# Nanobody design against EXC-13

The target is Excretory canal abnormal exc-13 from Caenorhabditis elegans.

Target sequence: ASVATASAKGSNCTVQDGYAALMCLVRLSDFAEKVDNLDMNDKTKLKEFKRSCDSLHSCYSNLNCTTKSDDEKDKYVESIKQYCDAVVYVSDGFSKCSDKLNEKKSKCFDDWDPIPNKIHLEEDEAKIEKIKNEACKTYFGKDDCMKKEITETCGKEEWDSFRKQFVNLSGGLVSKCDFSRFE

Starting nanobody, numbered sequentially along the chain: EVQLVESGGGLVQPGGSLRLSCAASGFFFGKAIFIGWVRRAPGKGEELVAYIFVLLGMTDYADSVKGRFTISADISKNTAYLQMNSLRVEDTAVYYCAKLDGSGGLNFDHWGQGTLVTVSS

Predicted complex (target, then binder):
């Protein structure tokens, strides 16, 4: 088969480049399965997730010939990294602090539920937007109580890490929120 | 039970636009979900025209529709969309929304009933 009909962008993509791109889609499918099976209390499942993270990130980072623009590829690589780093932080970096918060029976931490319940069941767009806006206001607890609790219990550096990772995740889980109040 | 329901198909002239919807039930879009749009033209095989990995917002398109079609998802409505612009006669097909099986490869394990798109003058 002729490759002379390649895209107007002057692509030099070979059959091997097409195969490489298909393999990244396979790795993305594997990553999706590992996310669905993720269990923070199961070290084997967490290890498999971390391996899928490295596999997926490496695949997209190394694509040399694709129909995607460099900007689009960079966004996907960054999205993979941000999600994977956040899971690692939750499973490893934050675990000591969460234990302390549980031992002191922090009401703020016990009540902290950043993901709006049943928003997917709501059909009224105005009500959905109101729920999203309220979720942004209380993403770090009522009156941002998580900032005070984590800072006092675990230190400012732990709060900075917690804030960074959960801000990075917020757009994919809740809404695009403005968190400049923490700067 | 997983269900996918397509809507938004119809008759449109070349150059026109349509927006297809895929409402999902029996699973939550906020998880690691692939949703794809597959079309089947009369006398032709199946073509994956677009997919979205909802968790990370990663999308891709068949060359035949790139620049004209846009796939998106609204997690709060558990619904995926295919915005089809600059439609051509060759886009005439039944369009199916499908959920990708995460066992590797491009295997779709759940399909909607399909919605017919007819592009003719």
């Amino acid at each position: 088969a002729s490759v002379a009909t390649a895209s107007a962008k002057g692509s030099n993509c070979t059959v091997q480049d097409g195969y490489a791109a298909l393999m990244c889609l396979v790795r993305l499918s594997d990553f999706a399965e590992k996310v669905d099976n993720l269990d923070m209390n199961d070290k084997t499942k967490l290890k498999e997730f971390k391996r899928s993270c490295d596999s997926l990130h490496s695949c997209y980072s190394n694509l040399n010939c694709t129909t995607k623009s460099d900007d689009e590829k960079d966004k996907y690589v960054e999205s993979i990294k941000q999600y994977c780093d956040a899971v690692v932080y939750v499973s490893d970096g934050f675990s000591k602090c969460s234990d302390k918060l549980n031992e002191k029976k922090s009401k703020c931490f016990d009540d902290w539920d950043p993901i709006p319940n049943k928003i997917h069941l709501e059909e009224d767009e105005a009500k959905i937007e109101k729920i999203k806006n309220e979720a942004c206001k209380t993403y770090f607890g009522k009156d941002d109580c998580m900032k005070k609790e984590i800072t006092e219990t675990c230190g400012k550096e732990e709060w900075d890490s917690f804030r960074k990772q959960f801000v990075n995740l917020s757009g994919g889980l809740v809404s695009k929120c403005d968190f400049s109040r923490f700067e | 039970e997983v269900q996918l329901v397509e809507s938004g198909g119809g008759l449109v002239q070349p150059g026109g636009s349509l927006r297809l919807s895929c409402a999902a039930s029996g699973f939550f879009f906020g998880k690691a979900i692939f949703i794809g749009w597959v079309r089947r033209a009369p006398g032709k095989g199946e073509e994956l025209v677009a997919y979205i990995f909802v968790l990370l917002g990663m999308t891709d398109y068949a060359d035949s529709v790139k620049g004209r079609f846009t796939i998106s998802a609204d997690i709060s409505k558990n619904t995926a969309y295919l915005q089809m612009n600059s439609l051509r006669v060759e886009d005439t097909a039944v369009y199916y929304c499908a959920k990708l099986d995460g066992s590797g490869g491009l295997n779709f394990d759940h399909w909607g009933q399909g919605t017919l798109v007819t592009v003719s003058s």

All structures and binding outcomes here are computational predictions, and none has been measured.

## CDR1 and the target around H120

Round 1 makes F28S in the binder's CDR1, removing a ring that rests on target H120. The predicted interaction stays about as strong, and the starting design remains the running best. Serine only grazes H120 and the binder shifts, which suggests that the ring is dispensable.

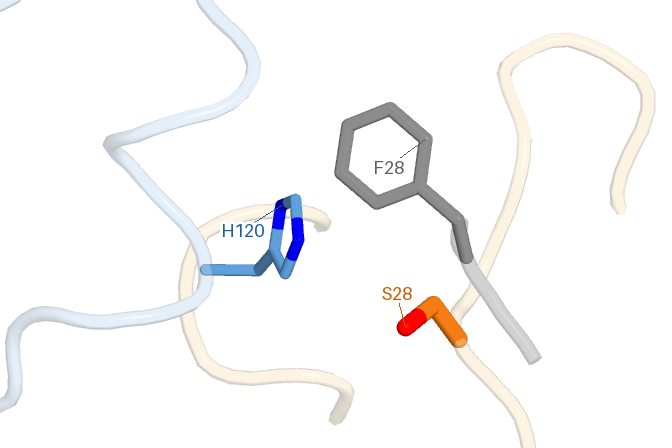
F28S beside target H120, with the old side chain gray, the new one orange and target residues blue. Each close-up shows one of several predicted models, with close polar atoms joined by dashes; a bond that most other predictions lack is treated as absent in the text.

Round 2 tries K31Y on a lysine that brushes target D36. The binder is now predicted to bind less readily, though with some doubt. Tyrosine hydrogen-bonds to the backbone of target P116 and lies against I119 and H120. However, the pose moves and binder M58 leaves target I80, which may offset those gains.

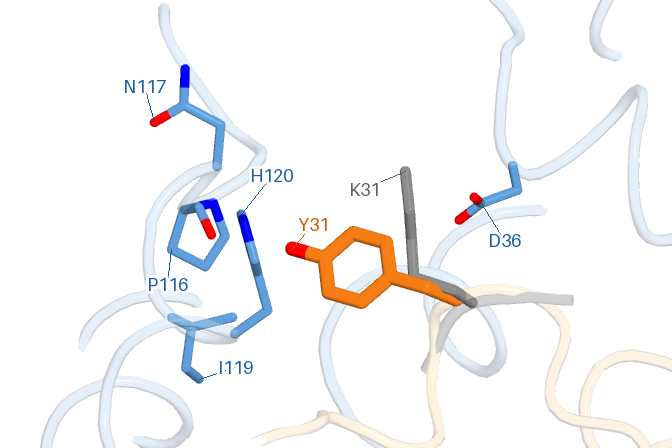
K31Y near target D36, P116, I119 and H120, with the old binder laid onto the new pose.

## The target helix from L25 to V35

Round 3 combines F28L/F53M/T59L. Binder F28 touches target H120, F53 covers target L28, F31 and A32, and T59 hydrogen-bonds to target K68 and Y76. Predicted affinity falls. Methionine keeps the partners of F53, but position 28 loses its contact and L59 retains only a backbone bond to Y76. Losing the threonine hydroxyl or the F53 ring could each contribute.

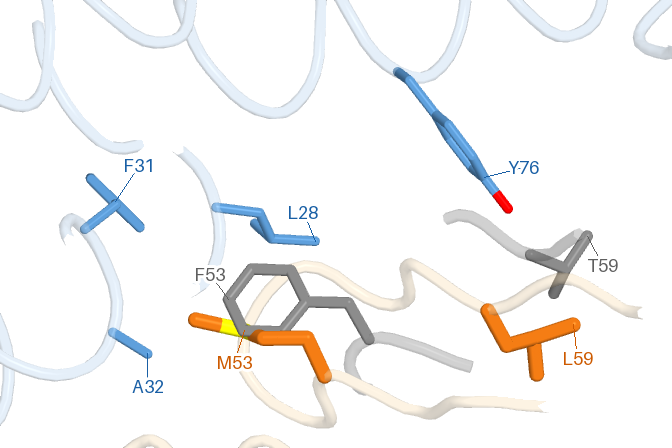
F53M and T59L with target L28, F31, A32 and Y76.

Round 4 makes F34I/F53Q/L106I. The two phenylalanines share the target patch of L28, S29, F31 and A32, while binder L106 meets target L25. The modelled interaction weakens. Both isoleucines stay in contact, but Q53 reaches only L28, and binder T59 loses its backbone bonds as the pose shifts. A polar amide probably suits this hydrophobic surface poorly, although it is not tested alone.

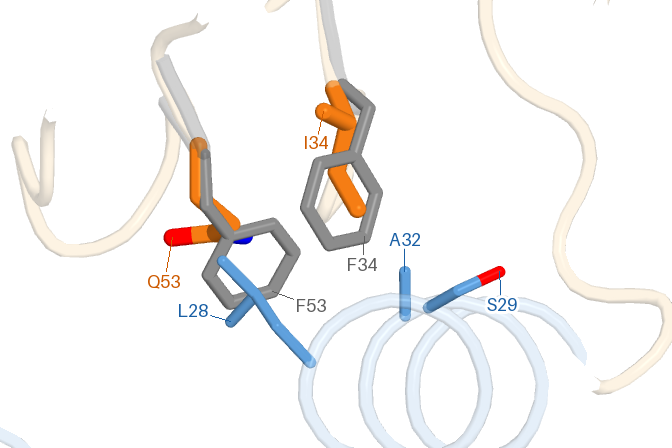
F34I and F53Q near target L28, S29 and A32, with the old binder superimposed on the new pose.

Round 5 pairs F34M/G105F. Binder F34 lies on target L28, S29 and A32, and G105 skims S29. The variant is expected to bind slightly less readily. Methionine keeps only L28 and the new phenylalanine finds no stable partner, so reduced coverage of the helix is a plausible cause.

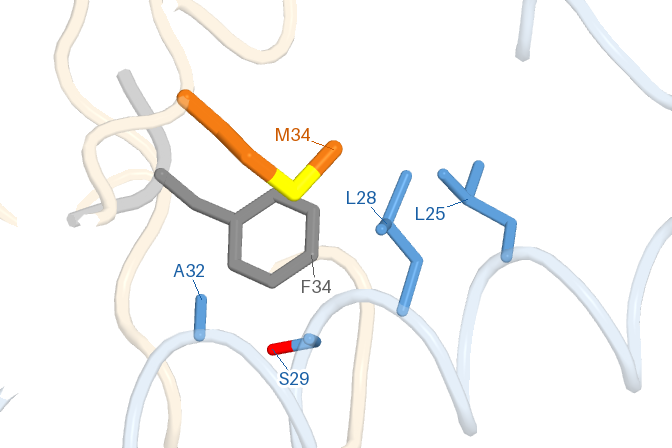
F34M with target L25, L28, S29 and A32.

Round 6 tests A32R/L55V. The binder's A32 touches the target's A32 and V35, and its L55 touches target V35 and Y83. Predicted affinity falls sharply, and no reliable pose emerges. Arginine may crowd the helix, or the shorter valine may fail to span the two partners of L55.

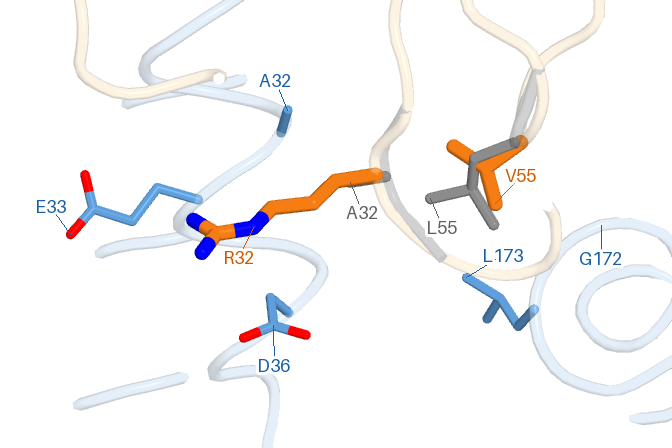
A32R/L55V near target A32, E33, D36, G172 and L173, with the old binder laid onto the new pose.

Round 7 introduces F53L/G105V, replacing the ring over target L28, F31 and A32 and the glycine beside target S29. The predicted interaction is severely undermined, and the binder cannot be placed with confidence. All three replacements of F53 accompany a loss, which suggests that the ring matters, though each comes with other mutations.

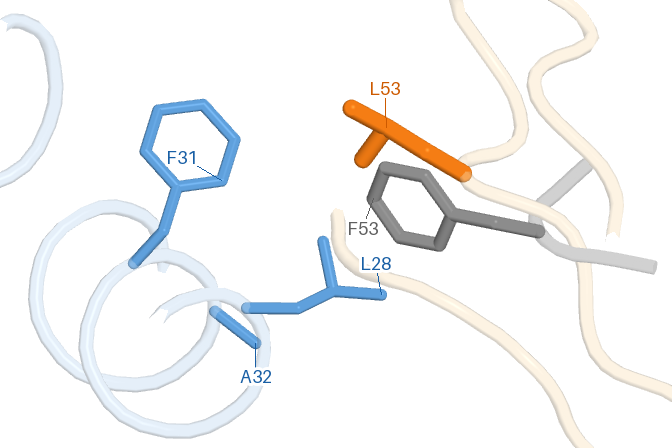
F53L with target L28, F31 and A32.

## CDR2 packing and the CDR1 rim

Round 8 makes M58I, where methionine sits among target L28, Y60, Y76 and I80. The binder is now predicted to bind more readily, and M58I enters the running best. Isoleucine keeps the same partners, while binder L56 gains target F31 and the G104 backbone bonds to target S29. The stiffer, branched side chain may settle CDR2 more firmly into this hydrophobic pocket.

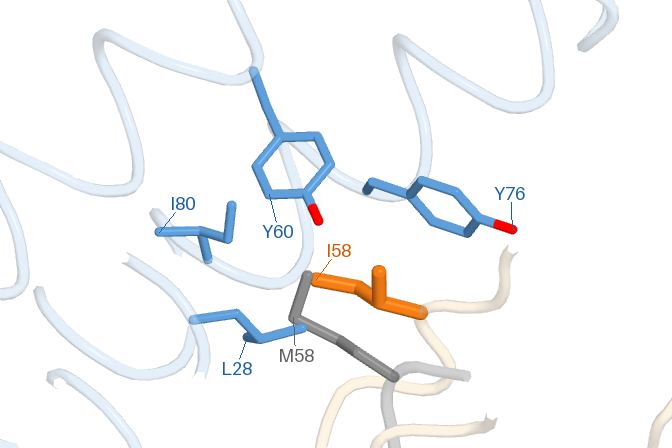
M58I among target L28, Y60, Y76 and I80.

Round 9 combines F28S/G30I/L55P. Binder F28 now touches target H120 and K132, G30 grazes target G172 and L173, and L55 rests on target V35 and Y83. Computed affinity drops steeply, leaving no dependable pose. Since F28S alone is neutral in round 1, suspicion falls on added bulk at position 30 or on proline distorting CDR2.

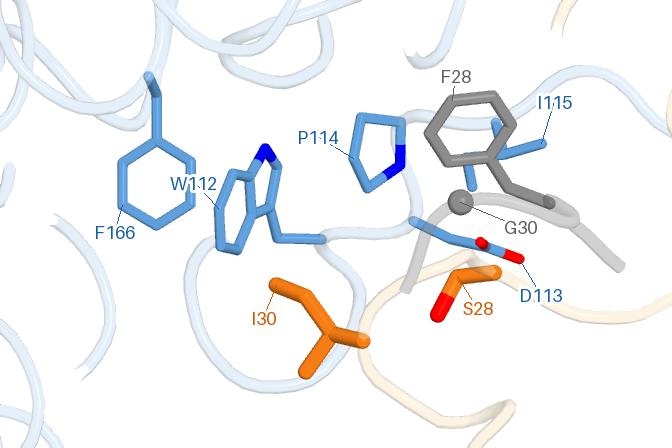
F28S and G30I near target W112, D113, P114, I115 and F166, with the old binder overlaid on the new pose.

Round 10 tries A32G/N107A. Binder A32 contacts target A32 and V35, whereas N107 has no regular partner. The predicted interaction is strengthened, and both mutations are carried forward. The G32 backbone hydrogen-bonds to target D36, although some contacts disappear, including the bond from binder G104 to target S29. Removing the methyl may let the loop approach the helix, but an indirect effect of N107A is also possible.

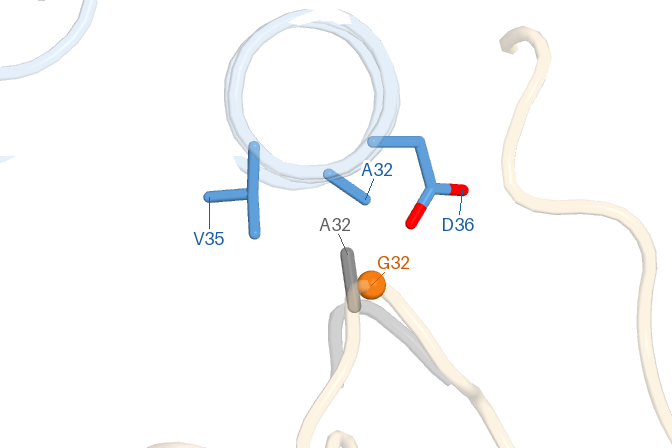
A32G near target A32, V35 and D36, with the old binder laid onto the new pose.

Round 11 makes G30S/G104R at two glycines that have no lasting contact with the target. The variant is expected to bind about as before and is not kept. Serine just brushes target G172 and arginine finds no partner, consistent with both lying outside the main interface.

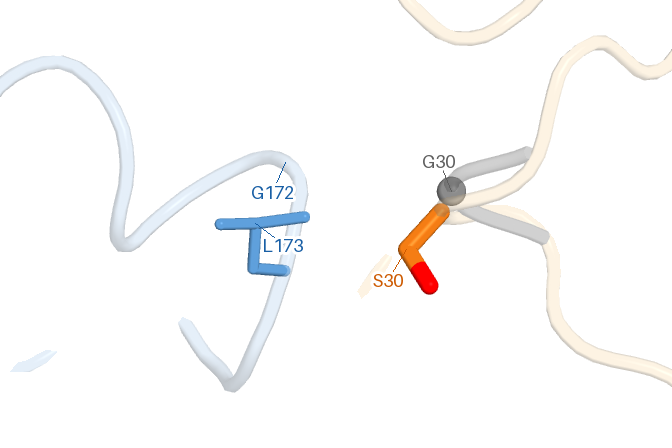
G30S near target G172 and L173, with the old binder superimposed on the new pose.

Round 12 tests G32Y on the glycine bonded to target D36. Predicted affinity falls far below the running best, with no trustworthy pose. This single mutation points to a lack of room for a large side chain against the helix, which also fits the arginine in round 6.

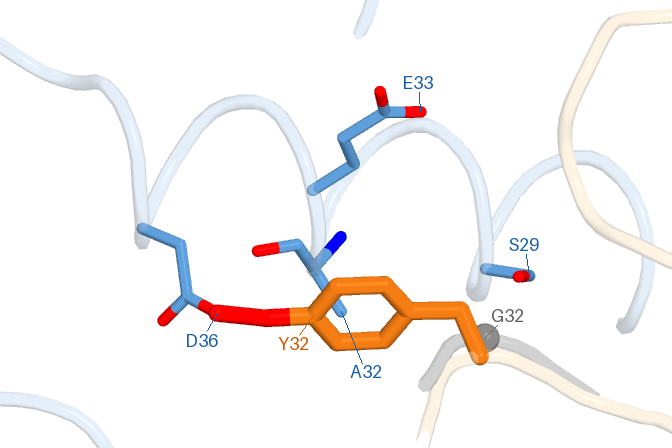
G32Y near target S29, A32, E33 and D36, with the old binder laid onto the new pose.

Round 13 repeats F28S on the running best, where the ring still meets target H120. The modelled interaction is preserved, and F28 stays. The pose shifts and serine itself lies against H120, again suggesting that this edge does not need an aromatic residue.

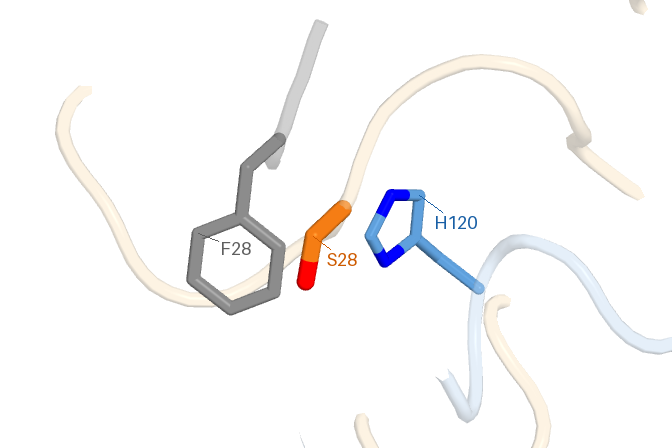
F28S with target H120.

## Across the three binding loops

Round 14 pairs T59V/G104Q. Binder T59 hydrogen-bonds to target K68 and Y76, while G104 has no steady partner. The binder is predicted to bind much as before, so the running best stands. Valine keeps only the backbone bond to Y76, and glutamine stays unengaged. The hydroxyl seems dispensable here, perhaps because valine preserves threonine's shape or because new contacts, such as binder K77 on target I128, compensate.

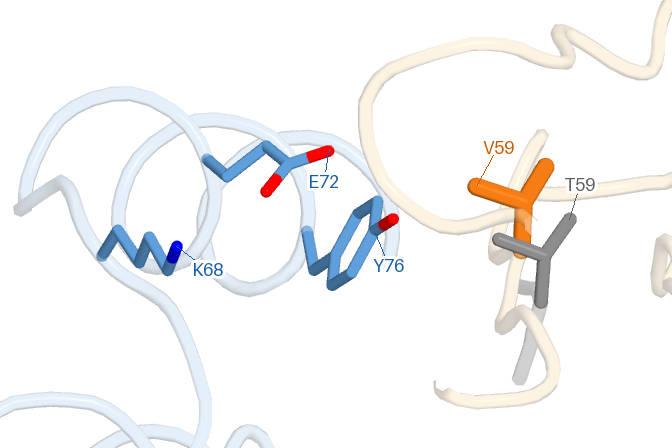
T59V with target K68, E72 and Y76.

Round 15 makes L56F/I58V. Binder L56 sits against target F31, S79, I80 and Y83, and I58 against target L28, Y60, Y76 and I80. Predicted affinity plunges, and the pose becomes uncertain. Enlarging one side chain while shortening the other may spoil a close fit, even though both remain hydrophobic.

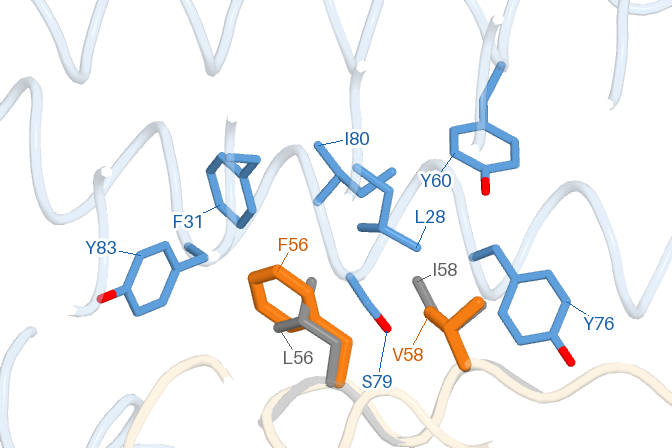
L56F/I58V near target L28, F31, Y60, Y76, I80 and Y83, with the old binder overlaid on the new pose.

Round 16 introduces F34W/L55Y/L106F. These binder positions touch target L28, S29 and A32, then V35 and Y83, then L25, respectively. The computed interaction is greatly weakened, with no credible pose. All three side chains grow, so crowding is plausible, but no one mutation can be blamed.

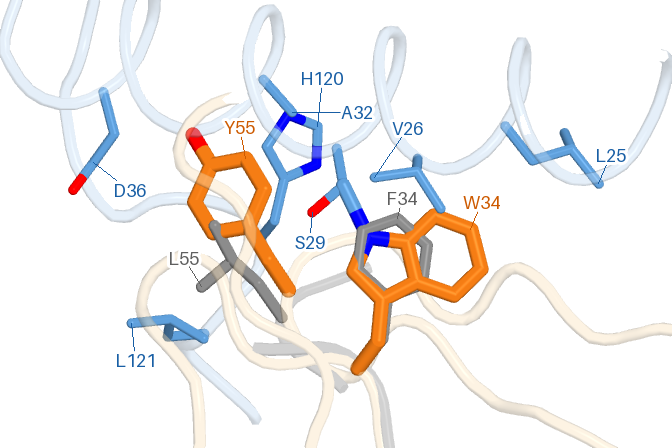
L55Y and F34W near target L25, S29, A32, D36 and H120, with the old binder laid onto the new pose.

Round 17 combines F28N/G57I/G104N. Binder F28 meets target H120, G57 grazes target Y76, and G104 has no stable contact. The variant is expected to bind far less readily. Neither asparagine engages the target, I57 still only grazes Y76, and the pose shifts. These contacts do not explain so large a loss, though the CDR2 turn may need glycine's backbone freedom.

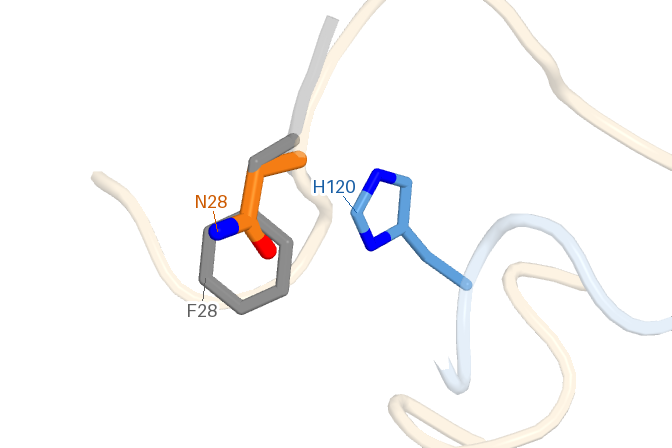
F28N with target H120.

Round 18 tries I33V/G104R/D109E at three positions without persistent target contacts. Predicted affinity rises, and all three mutations join the running best. None of the new residues holds the target either, but the pose shifts, with binder L55 gaining target G171 and L56 losing target Y83. The contacts give no clear explanation, and the effect may be indirect, through loop shape.

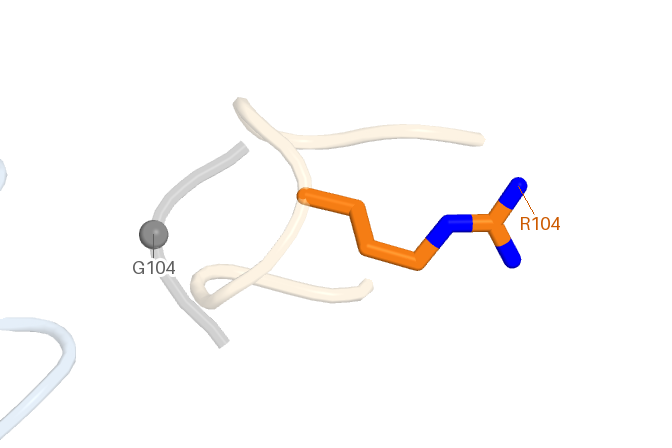
G104R with the old binder superimposed on the new pose and no target residue close enough to draw.

Round 19 makes F28T/K31R/G32A. Binder F28 now skims target L173, K31 brushes target V35 and D36, and G32 bonds to D36. The predicted interaction weakens, and the mutations are dropped. T28 and R31 find no steady partners, while alanine trades the D36 bond for packing against target A32 and V35. This fits a preference for glycine at position 32 without isolating it.

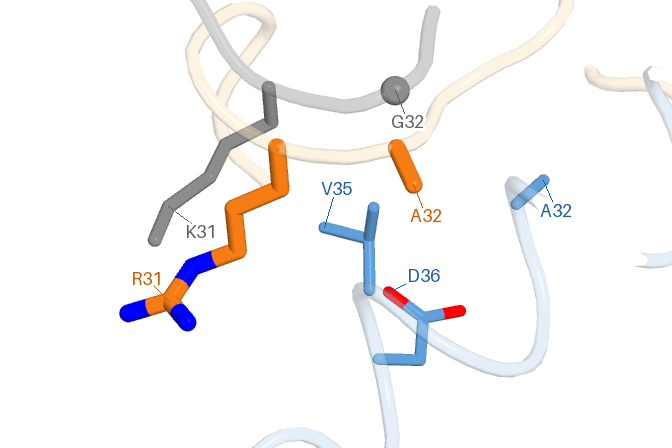
G32A and K31R with target A32, V35 and D36.

## The whole interface

The overall best is the round 18 design, carrying A32G/I33V/M58I/G104R/N107A/D109E. It has a confidently modelled interface and is predicted to bind far better than the starting nanobody.

Final sequence: EVQLVESGGGLVQPGGSLRLSCAASGFFFGKGVFIGWVRRAPGKGEELVAYIFVLLGITDYADSVKGRFTISADISKNTAYLQMNSLRVEDTAVYYCAKLDGSRGLAFEHWGQGTLVTVSS

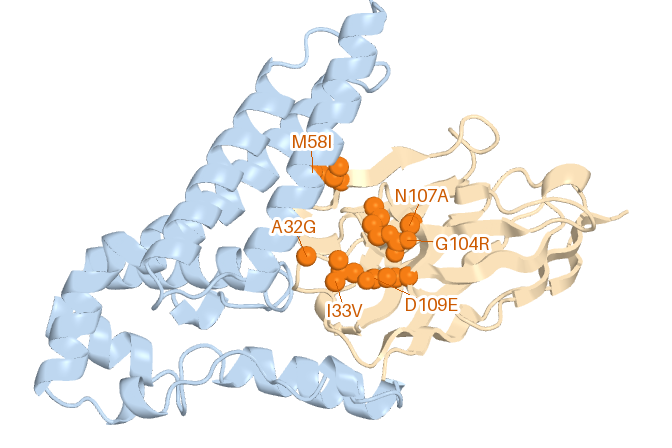
The final complex, with the target pale blue, the binder pale orange and side chains that differ from the start as orange spheres.

The predictions favor a closely fitted hydrophobic core built mainly from CDR2. Binder F53 covers target L28, F31 and A32, with F34 alongside on target L28 and S29. Binder L55 meets target V35, Y83 and G171, and L56 meets target F31, S79 and I80. Isoleucine at binder position 58, against target L28, Y60 and Y76, is the only gain traced to a single mutation.

Around that core, the favored design has glycine at position 32, bonding through its backbone to target D36. Binder T59 hydrogen-bonds to target Y76, although valine appears tolerable. Binder D60 and K77 form salt bridges with target K68 and E125, respectively, but neither is tested by mutation. Position 28 accepts serine, and position 104 appears to accept long polar side chains.

The predictions argue most directly against bulk at binder position 32. From combined mutations, they also disfavor replacing F53 or G57 and resizing F34, L55 or L56. Overall, they favor aromatic rings at 34 and 53, medium aliphatic side chains at 55, 56 and 58, and glycine where CDR1 meets the target helix.